The starting design is an antibody Fv that sits against a largely helical face of its target, an anti-sigma factor antagonist from Streptomyces.

Target: MAHKERTDRRERLHAEHREVEGIRVVTLRGEIDHDVQDVLSEALLVEDGSVPPRIVADLAGVTFMDSSGINVFVATHQQVSSADGWVRIAGAQPSVLRILQLVGVDTLITCHPTTEQALRHDL

Starting design: VH: EVQLVQSGAEVKKPGASVKVSCKASGYTFTDHHMHWVRQAPGQGLEWIGGILLIVDKTIYRRKFQGRVTMTADTSTSTVYMELSSLRSEDTAVYYCARTDEKGLQYWGQGTLVTVSS VL: DVQVTQSPSSLSASVGDRVTITCRSSQSDLDSNSEIYVSWYLHKPGKAPQLLIYEVSNRLSGVPDRFSGSGSGTDFTLTISSLQPEDFATYYCMQDFKALVTFGQGTKVEIK

Predicted complex (target, then binder):
């Protein structure tokens, strides 16, 4: 037990990736605040210039988000839009969805109840 | 420590325009929305619209669409509301109020706009 | 346009009375993850409105325990358990939904 690593504050947000038919699904779990802003930014990083980026951010496991997370999502939207791509949010819990709607992020980034719906939005 | 300080009272004739300012301090200006709310004599509170600074958009109550313009100057942390084609029923106290997850916690002191011939 | 209807529009009460004010939203377009949030304001002549209750039931710091909020869906209630002299004012509920703000028409609480 004494050698069990203390919890790094950066480990409070976990990100996993998978690809579904050219769409990058980023599954996030934990709390999004200033301490993990770099983890979130890296998870949503937009680099490829030859293929329009298509990202679904699955927030079903996210229990908290503040202005630092909001700013990362706004920046991500700007980046993907400039490359003819998109970013969508899926599964936001009621408290997180409230913040996204209150600040107007949902006017830039479509918020879907589930990842399945976010993946099928264009169809 | 959050403060919203509005411009002074205005007297206008029908058909004119009025521009009310709201200077913000004590917080990061672009992290929050600013809403405008008015109260005419003997009437309730009426939302006019808001400027959503985080996403750089404005939203207006349909009644005011076409007559109201809200702008912001980030270098002075000031929001403006301009109402055109004024009528006597636009006589009211106009408030700015900052929105956060707790609703409209912080309000300006109010600006009386009187429209009379 | 969403309408928010308060009831009653006015009431007369004495110090110590229990006062209940209701607020109903006409909002009809809710998906499974969206909720209507209501806040309650006190307004006295010559002063800016004062936030009392946010997100349905949370008292703002410094608001006395006699104020409580409840409700869900489209129906909400403000209760003043024992009216005090300073509570004679006009009360407003306010809905915010997707950055749109709607006030109820107000409830004037007058001394009997």
């Amino acid at each position: 037990m004494a050698h069990k690593e203390r919890t790094d504050r950066r480990e409070r947000l976990h990100a996993e990736h998978r690809e579904v038919e050219g769409i990058r699904v980023v599954t996030l779990r934990g709390e999004i605040d200033h301490d993990v802003q770099d983890v979130l930014s890296e998870a949503l990083l937009v680099e490829d210039g030859s293929v329009p980026p298509r990202i679904v951010a699955d927030l079903a496991g996210v229990t908290f988000m503040d202005s630092s997370g909001i700013n990362v999502f706004v920046a991500t939207h700007q980046q993907v839009s400039s490359a003819d791509g998109w970013v969508r949010i899926a599964g936001a819990q009621p408290s997180v969805l409230r913040i996204l709607q209150l600040v107007g992020v949902d006017t830039l980034i479509t918020c879907h109840p589930t990842t399945e719906q976010a993946l099928r939005h264009d169809l | 420590e959050v403060q919203l300080v509005q411009s002074g009272a205005e007297v206008k004739k029908p058909g004119a325009s009025v521009k009310v300012s709201c200077k913000a301090s004590g917080y990061t200006f672009t992290d929050h929305h600013m809403h405008w709310v008015r109260q005419a004599p003997g009437q309730g509170l009426e939302w006019i619209g808001g400027i959503l600074l985080i996403v750089d958009k404005t939203i207006y109550r349909r009644k005011f669409q076409g007559r109201v313009t809200m702008t912001a100057d980030t270098s002075t942390s000031t929001v403006y509301m301009e109402l055109s084609s004024l009528r006597s029923e636009d006589t009211a106290v106009y408030y700015c109020a900052r929105t956060d997850e707790k609703g409209l916690q912080y309000w300006g002191q109010g600006t009386l706009v009187t429209v009379s011939s | 346009d969403v309408q928010v209807t308060q009831s009653p529009s006015s009431l007369s009460a004495s110090v110590g009375d229990r006062v209940t004010i209701t607020c109903r939203s006409s909002q009809s377009d809710l998906d499974s993850n969206s909720e209507i949030y209501v806040s309650w304001y006190l307004h006295k002549p010559g002063k800016a409105p004062q936030l009392l209750i946010y997100e349905v039931s949370n008292r703002l710091s410094g608001v006395p325990d006699r104020f409580s909020g409840s409700g869900s869906g489209t129906d909400f209630t403000l209760t003043i358990s024992s009216l005090q002299p300073e509570d004679f004012a006009t009360y407003y509920c306010m809905q915010d939904f997707k950055a749109l703000v709607t006030f109820g028409q107000g409830t004037k609480v007058e001394i009997k």

Every structure and outcome here is predicted rather than measured. Numbering is sequential along each chain; binder residues are marked VH or VL, and unmarked residues belong to the target.

VH covers the mostly hydrophobic stretch from Leu102 to Leu108. VL Tyr37 lies against Arg98, which forms salt bridges with VL Glu55 and VL Asp96, while VL Asn33 reaches the loops bearing Ala92 and Pro113.

## Mutant 1

Changing VH histidine 33 to methionine and VH isoleucine 54 to valine gives a far poorer predicted binder. Both original residues touch Val103, and the histidine hydrogen-bonds to the backbone of Leu102 and Val103. Methionine cannot donate such bonds, which may be why no reliable pose emerges.

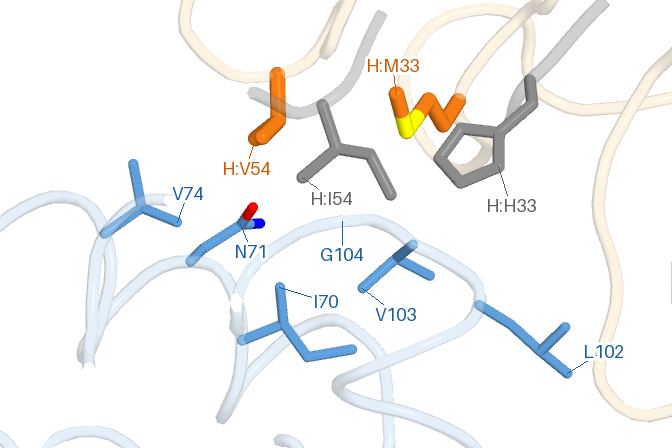
VH histidine 33 to methionine and isoleucine 54 to valine near Leu102 and Val103, with old side chains gray, new ones orange and target residues blue. Throughout, dashed lines are the polar contacts of just the one model drawn; the text counts only contacts that most of the models share.

## Mutant 2

With VH aspartate 31 to serine and VH glutamate 101 to glutamine, predicted binding is essentially unchanged. Both acids only graze the target, so little seems at stake. The serine makes no lasting contact, the glutamine meets Ile99, and the start remains the incumbent.

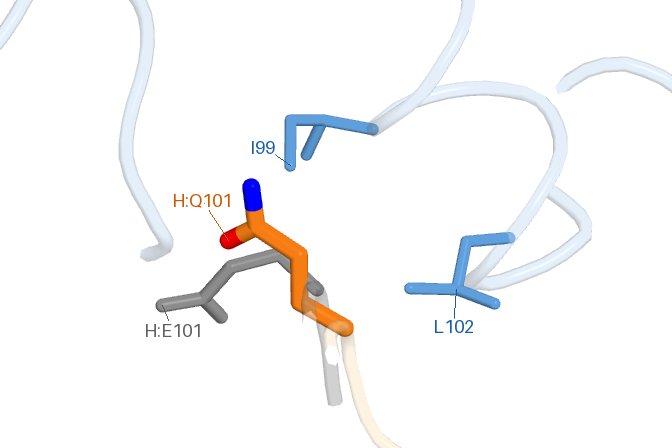
VH glutamate 101 to glutamine, beside Ile99 and Leu102.

## Mutant 3

VH threonine 99 to alanine, paired with VL tyrosine 37 to histidine, yields a poorer predicted binder. The original residues rest on Leu102 and Arg98, respectively. Smaller side chains may cover these less well, though the mutant's placement is uncertain.

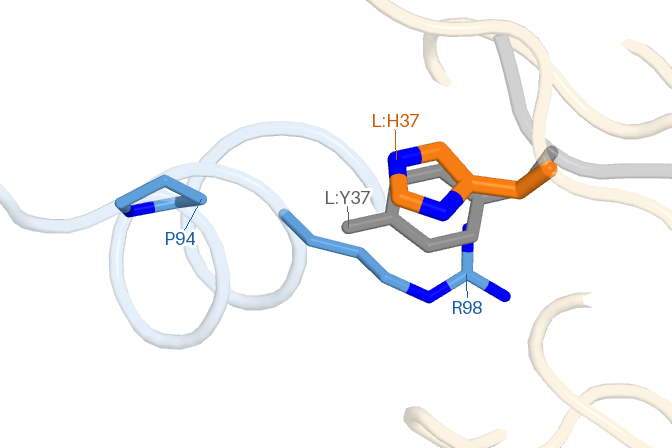
VL tyrosine 37 to histidine, near Pro94 and Arg98.

## Mutant 4

The mutant carrying VH histidine 33 to tyrosine and VL tyrosine 37 to glutamate is a much poorer predicted binder. It has no dependable pose. Plausibly, tyrosine crowds the backbone that histidine bonded to, and glutamate's charge cannot replace an aromatic ring against Arg98.

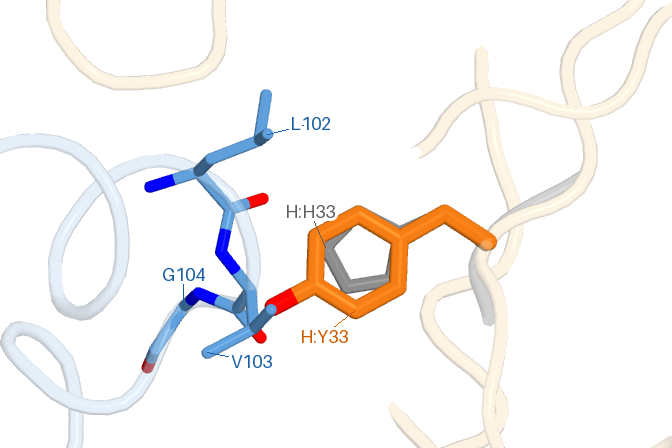
VH histidine 33 to tyrosine, overlaid on the incumbent's pose near Leu102 and Val103.

## Mutant 5

Together, VH leucine 52 to serine, VL tyrosine 37 to tryptophan and VL aspartate 96 to lysine make a far poorer predicted binder. The leucine only brushes Val103 and Gly104, whereas both VL residues engage Arg98. Swapping a salt-bridge partner for a like charge is a likely culprit, but the new contacts cannot be assigned.

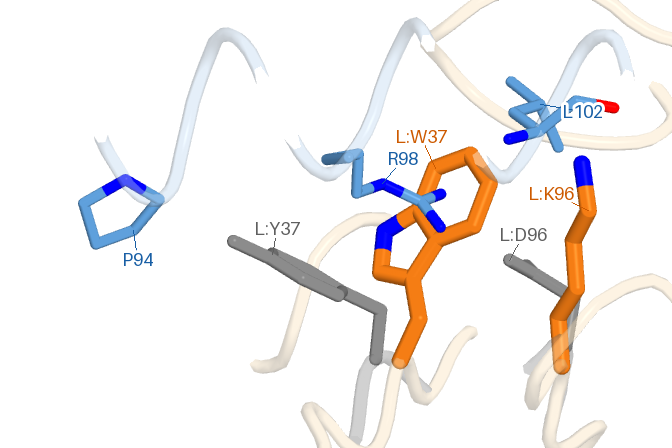
VL tyrosine 37 to tryptophan and aspartate 96 to lysine, overlaid on the incumbent's pose around Arg98.

## Mutant 6

A poorer predicted binder results from VH isoleucine 54 to tryptophan with VL glutamate 35 to asparagine. The old residues contact Val103 and Pro94, respectively. Tryptophan may be too bulky here, although without a trustworthy pose this is conjecture.

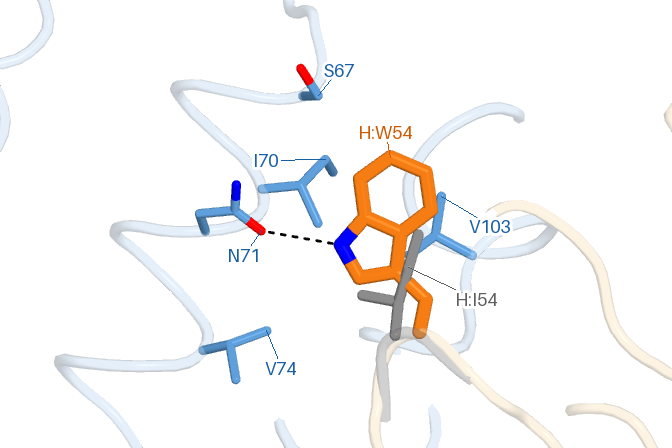
VH isoleucine 54 to tryptophan, among Ile70, Val74 and Val103.

## Mutant 7

Changing VH threonine 99 to leucine and VL asparagine 33 to tyrosine gives a far better predicted binder, which becomes the incumbent. Leucine offers Leu102 a wholly nonpolar partner. Tyrosine keeps the Ala92 backbone bond and Pro113 contact, adds a bond to the His112 backbone, and lies against Leu97, Cys111 and His112. Either mutation, or both, may supply the gain.

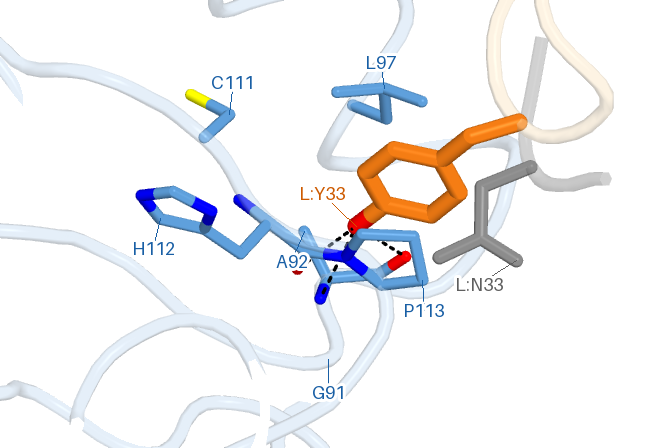
VL asparagine 33 to tyrosine, among Ala92, Leu97, His112 and Pro113.

## Mutant 8

With VH histidine 33 to valine and VH valine 55 to glutamine, the design is a much poorer predicted binder. VH Val33 still touches Val103 but cannot bond to its backbone. VH Gln55 bonds to the Gly104 backbone and keeps Leu108, yet gives up packing against Gly104 and Val105. VL Ser34 also loses its bond to Gln101. One new bond apparently cannot repay these losses.

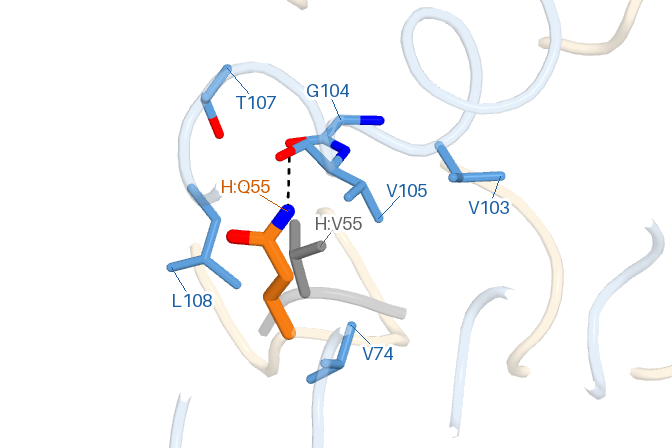
VH valine 55 to glutamine, near Gly104, Val105 and Leu108.

## Mutant 9

Combining VH isoleucine 54 to glutamine, VL tyrosine 33 to arginine and VL alanine 99 to arginine produces a better predicted binder, and all three carry forward. The glutamine leaves Val103 for Ile70 and hydrogen bonds with Ser67 and Asn71. VL Arg33 loses Cys111 and His112. VL Arg99 reaches where alanine scarcely could, bonding to the Gln101 backbone, touching Leu102 and Gly104, and forming a salt bridge with Asp106. The gains presumably outweigh the losses.

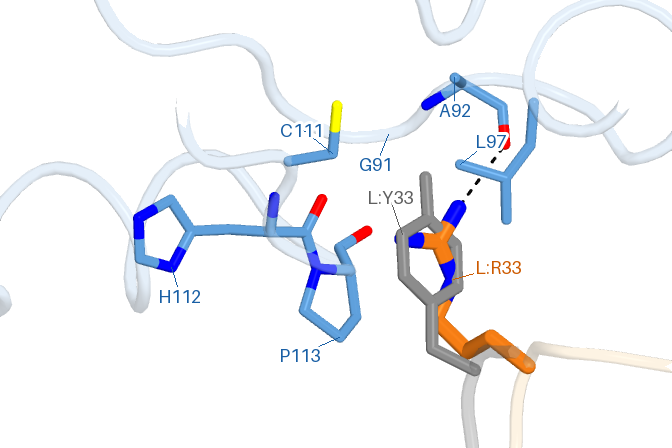
VL tyrosine 33 to arginine, among Ala92, Leu97, His112 and Pro113.

## Mutant 10

VH glutamate 101 to aspartate plus VL aspartate 96 to tyrosine makes a far poorer predicted binder. The shorter VH acid keeps its main-chain bond to Arg98 but loses Ile99. The tyrosine touches Leu102 and bonds to its backbone at the expense of the Arg98 salt bridge, probably a costly trade.

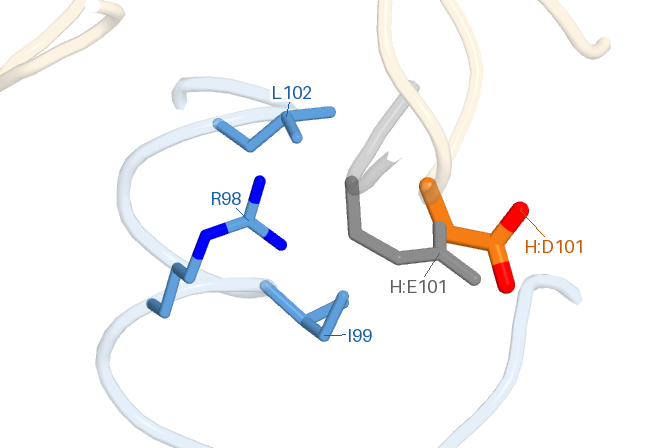
VH glutamate 101 to aspartate, beside Arg98 and Ile99.

## Mutant 11

The mutant with VL arginine 33 to tyrosine and VL phenylalanine 97 to tyrosine is a better predicted binder and the new incumbent. VL Tyr33 recovers its Cys111 and His112 contacts, including the backbone bond. Neither residue at VL 97 steadily touches the target, suggesting that VL Arg33 was a liability masked by its companion mutations.

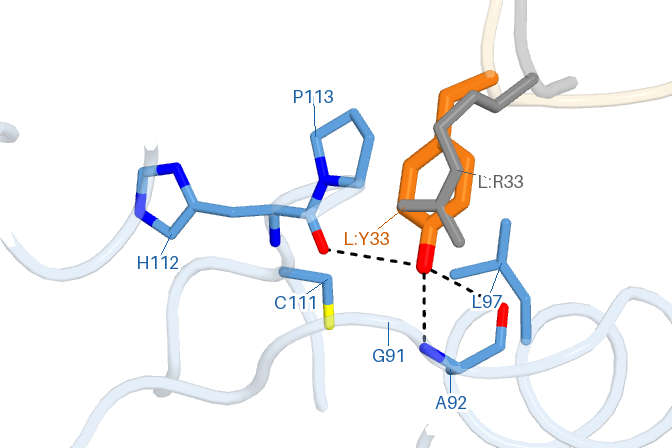
VL arginine 33 to tyrosine, among Leu97, Cys111, His112 and Pro113.

## Mutant 12

Mutating VH histidine 33 to serine and VH glutamine 54 to leucine yields a better predicted binder, and both are kept. In this background the histidine merely touches Val103, whereas serine bonds to the Leu102 backbone. Leucine exchanges glutamine's polar bonds for hydrophobic contact with Val74 and Val103. VH Lys57 gains a bond to the Thr107 backbone, and together these changes seem to outweigh a lost salt bridge between VL Glu55 and Arg98.

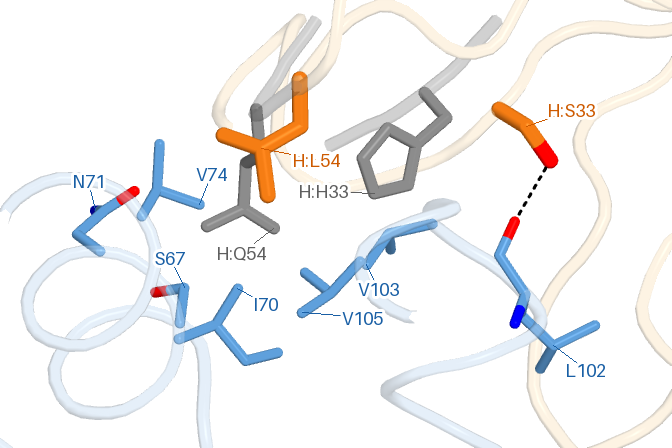
VH glutamine 54 to leucine and histidine 33 to serine, near Val74, Leu102 and Val103.

## Mutant 13

A poorer predicted binder comes from VH lysine 57 to asparagine, VL glutamate 35 to lysine and VL tyrosine 37 to glutamine. Asparagine loses all of lysine's contacts with Thr107, perhaps for lack of reach. VL 35 surrenders only a glancing contact with Pro94, and glutamine still meets Arg98, though without a ring.

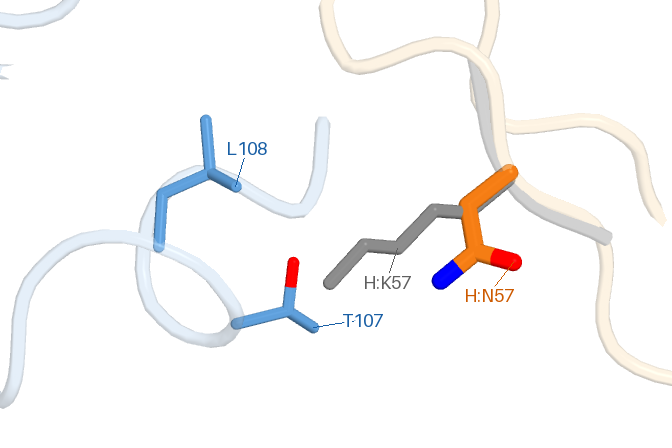
VH lysine 57 to asparagine, beside Thr107 and Leu108.

## Mutant 14

With VH lysine 57 to serine and VL tyrosine 37 to valine, the design is a far poorer predicted binder. VH 57 again releases Thr107, and VL Tyr33 loses its His112 bond. Valine still touches Arg98, presumably over less surface, and the return of the VL Glu55 salt bridge does not compensate.

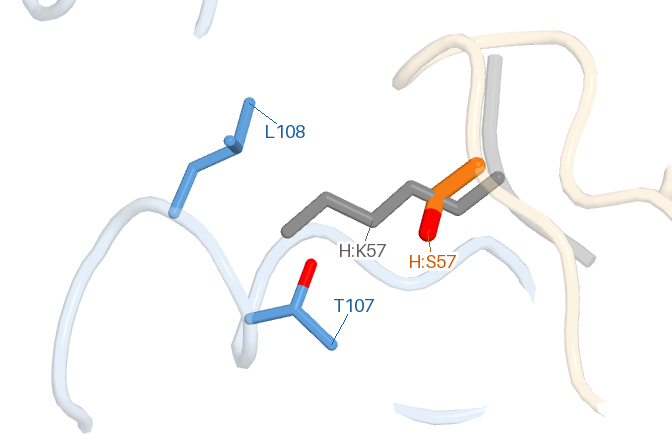
VH lysine 57 to serine, beside Thr107 and Leu108.

## Mutant 15

Pairing VH leucine 52 to isoleucine with VL arginine 99 to methionine gives a much poorer predicted binder. VH 52 stays peripheral. Methionine rests against Gln101 and Leu102 but lacks arginine's backbone bond and Asp106 salt bridge, probably the main loss. Hydrogen bonds from VH Asp31, VH Ser33 and VH Lys57 also lapse.

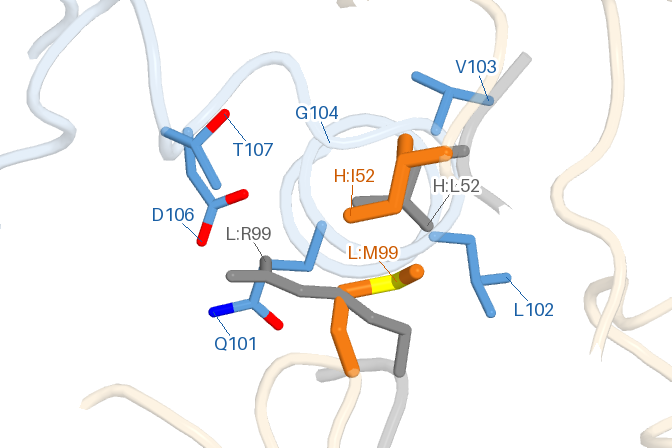
VL arginine 99 to methionine and VH leucine 52 to isoleucine, near Gln101, Val103 and Asp106.

## What the target wants

Mutant 12 is the best overall, a far better predicted binder than the start. It differs by VH Ser33, VH Leu54, VH Leu99, VL Tyr33, VL Tyr97 and VL Arg99.

Final design: VH: EVQLVQSGAEVKKPGASVKVSCKASGYTFTDHSMHWVRQAPGQGLEWIGGILLLVDKTIYRRKFQGRVTMTADTSTSTVYMELSSLRSEDTAVYYCARLDEKGLQYWGQGTLVTVSS VL: DVQVTQSPSSLSASVGDRVTITCRSSQSDLDSYSEIYVSWYLHKPGKAPQLLIYEVSNRLSGVPDRFSGSGSGTDFTLTISSLQPEDFATYYCMQDYKRLVTFGQGTKVEIK

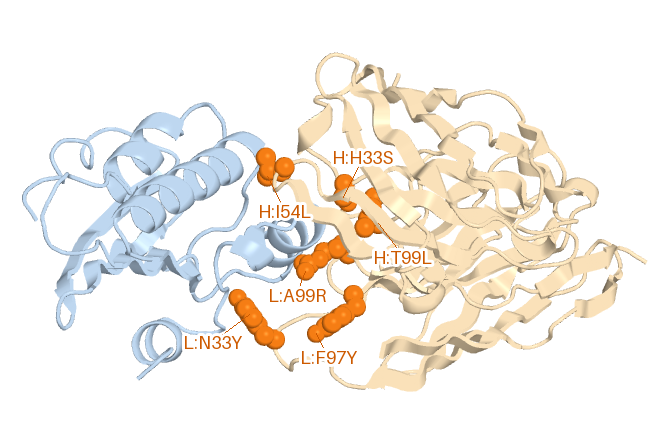
The final complex, with the target pale blue, the binder pale orange and side chains that differ from the start as orange spheres.

Because the mutations come in groups, individual preferences are inferred. The predictions favor aliphatic side chains at VH 54, 55 and 99 over Val74, Leu102, Val103 and Leu108. Around this patch they favor residues that bond to exposed backbone: serine at VH 33, lysine at VH 57, and tyrosine at VL 33, whose ring also covers Leu97 and Pro113. They pair Arg98 with aspartate at VL 96 and tyrosine at VL 37, and Asp106 with arginine at VL 99.

They disfavor removing those partners, shortening VH Lys57, making VH 55 polar, or placing large aromatics at VH 33 or 54.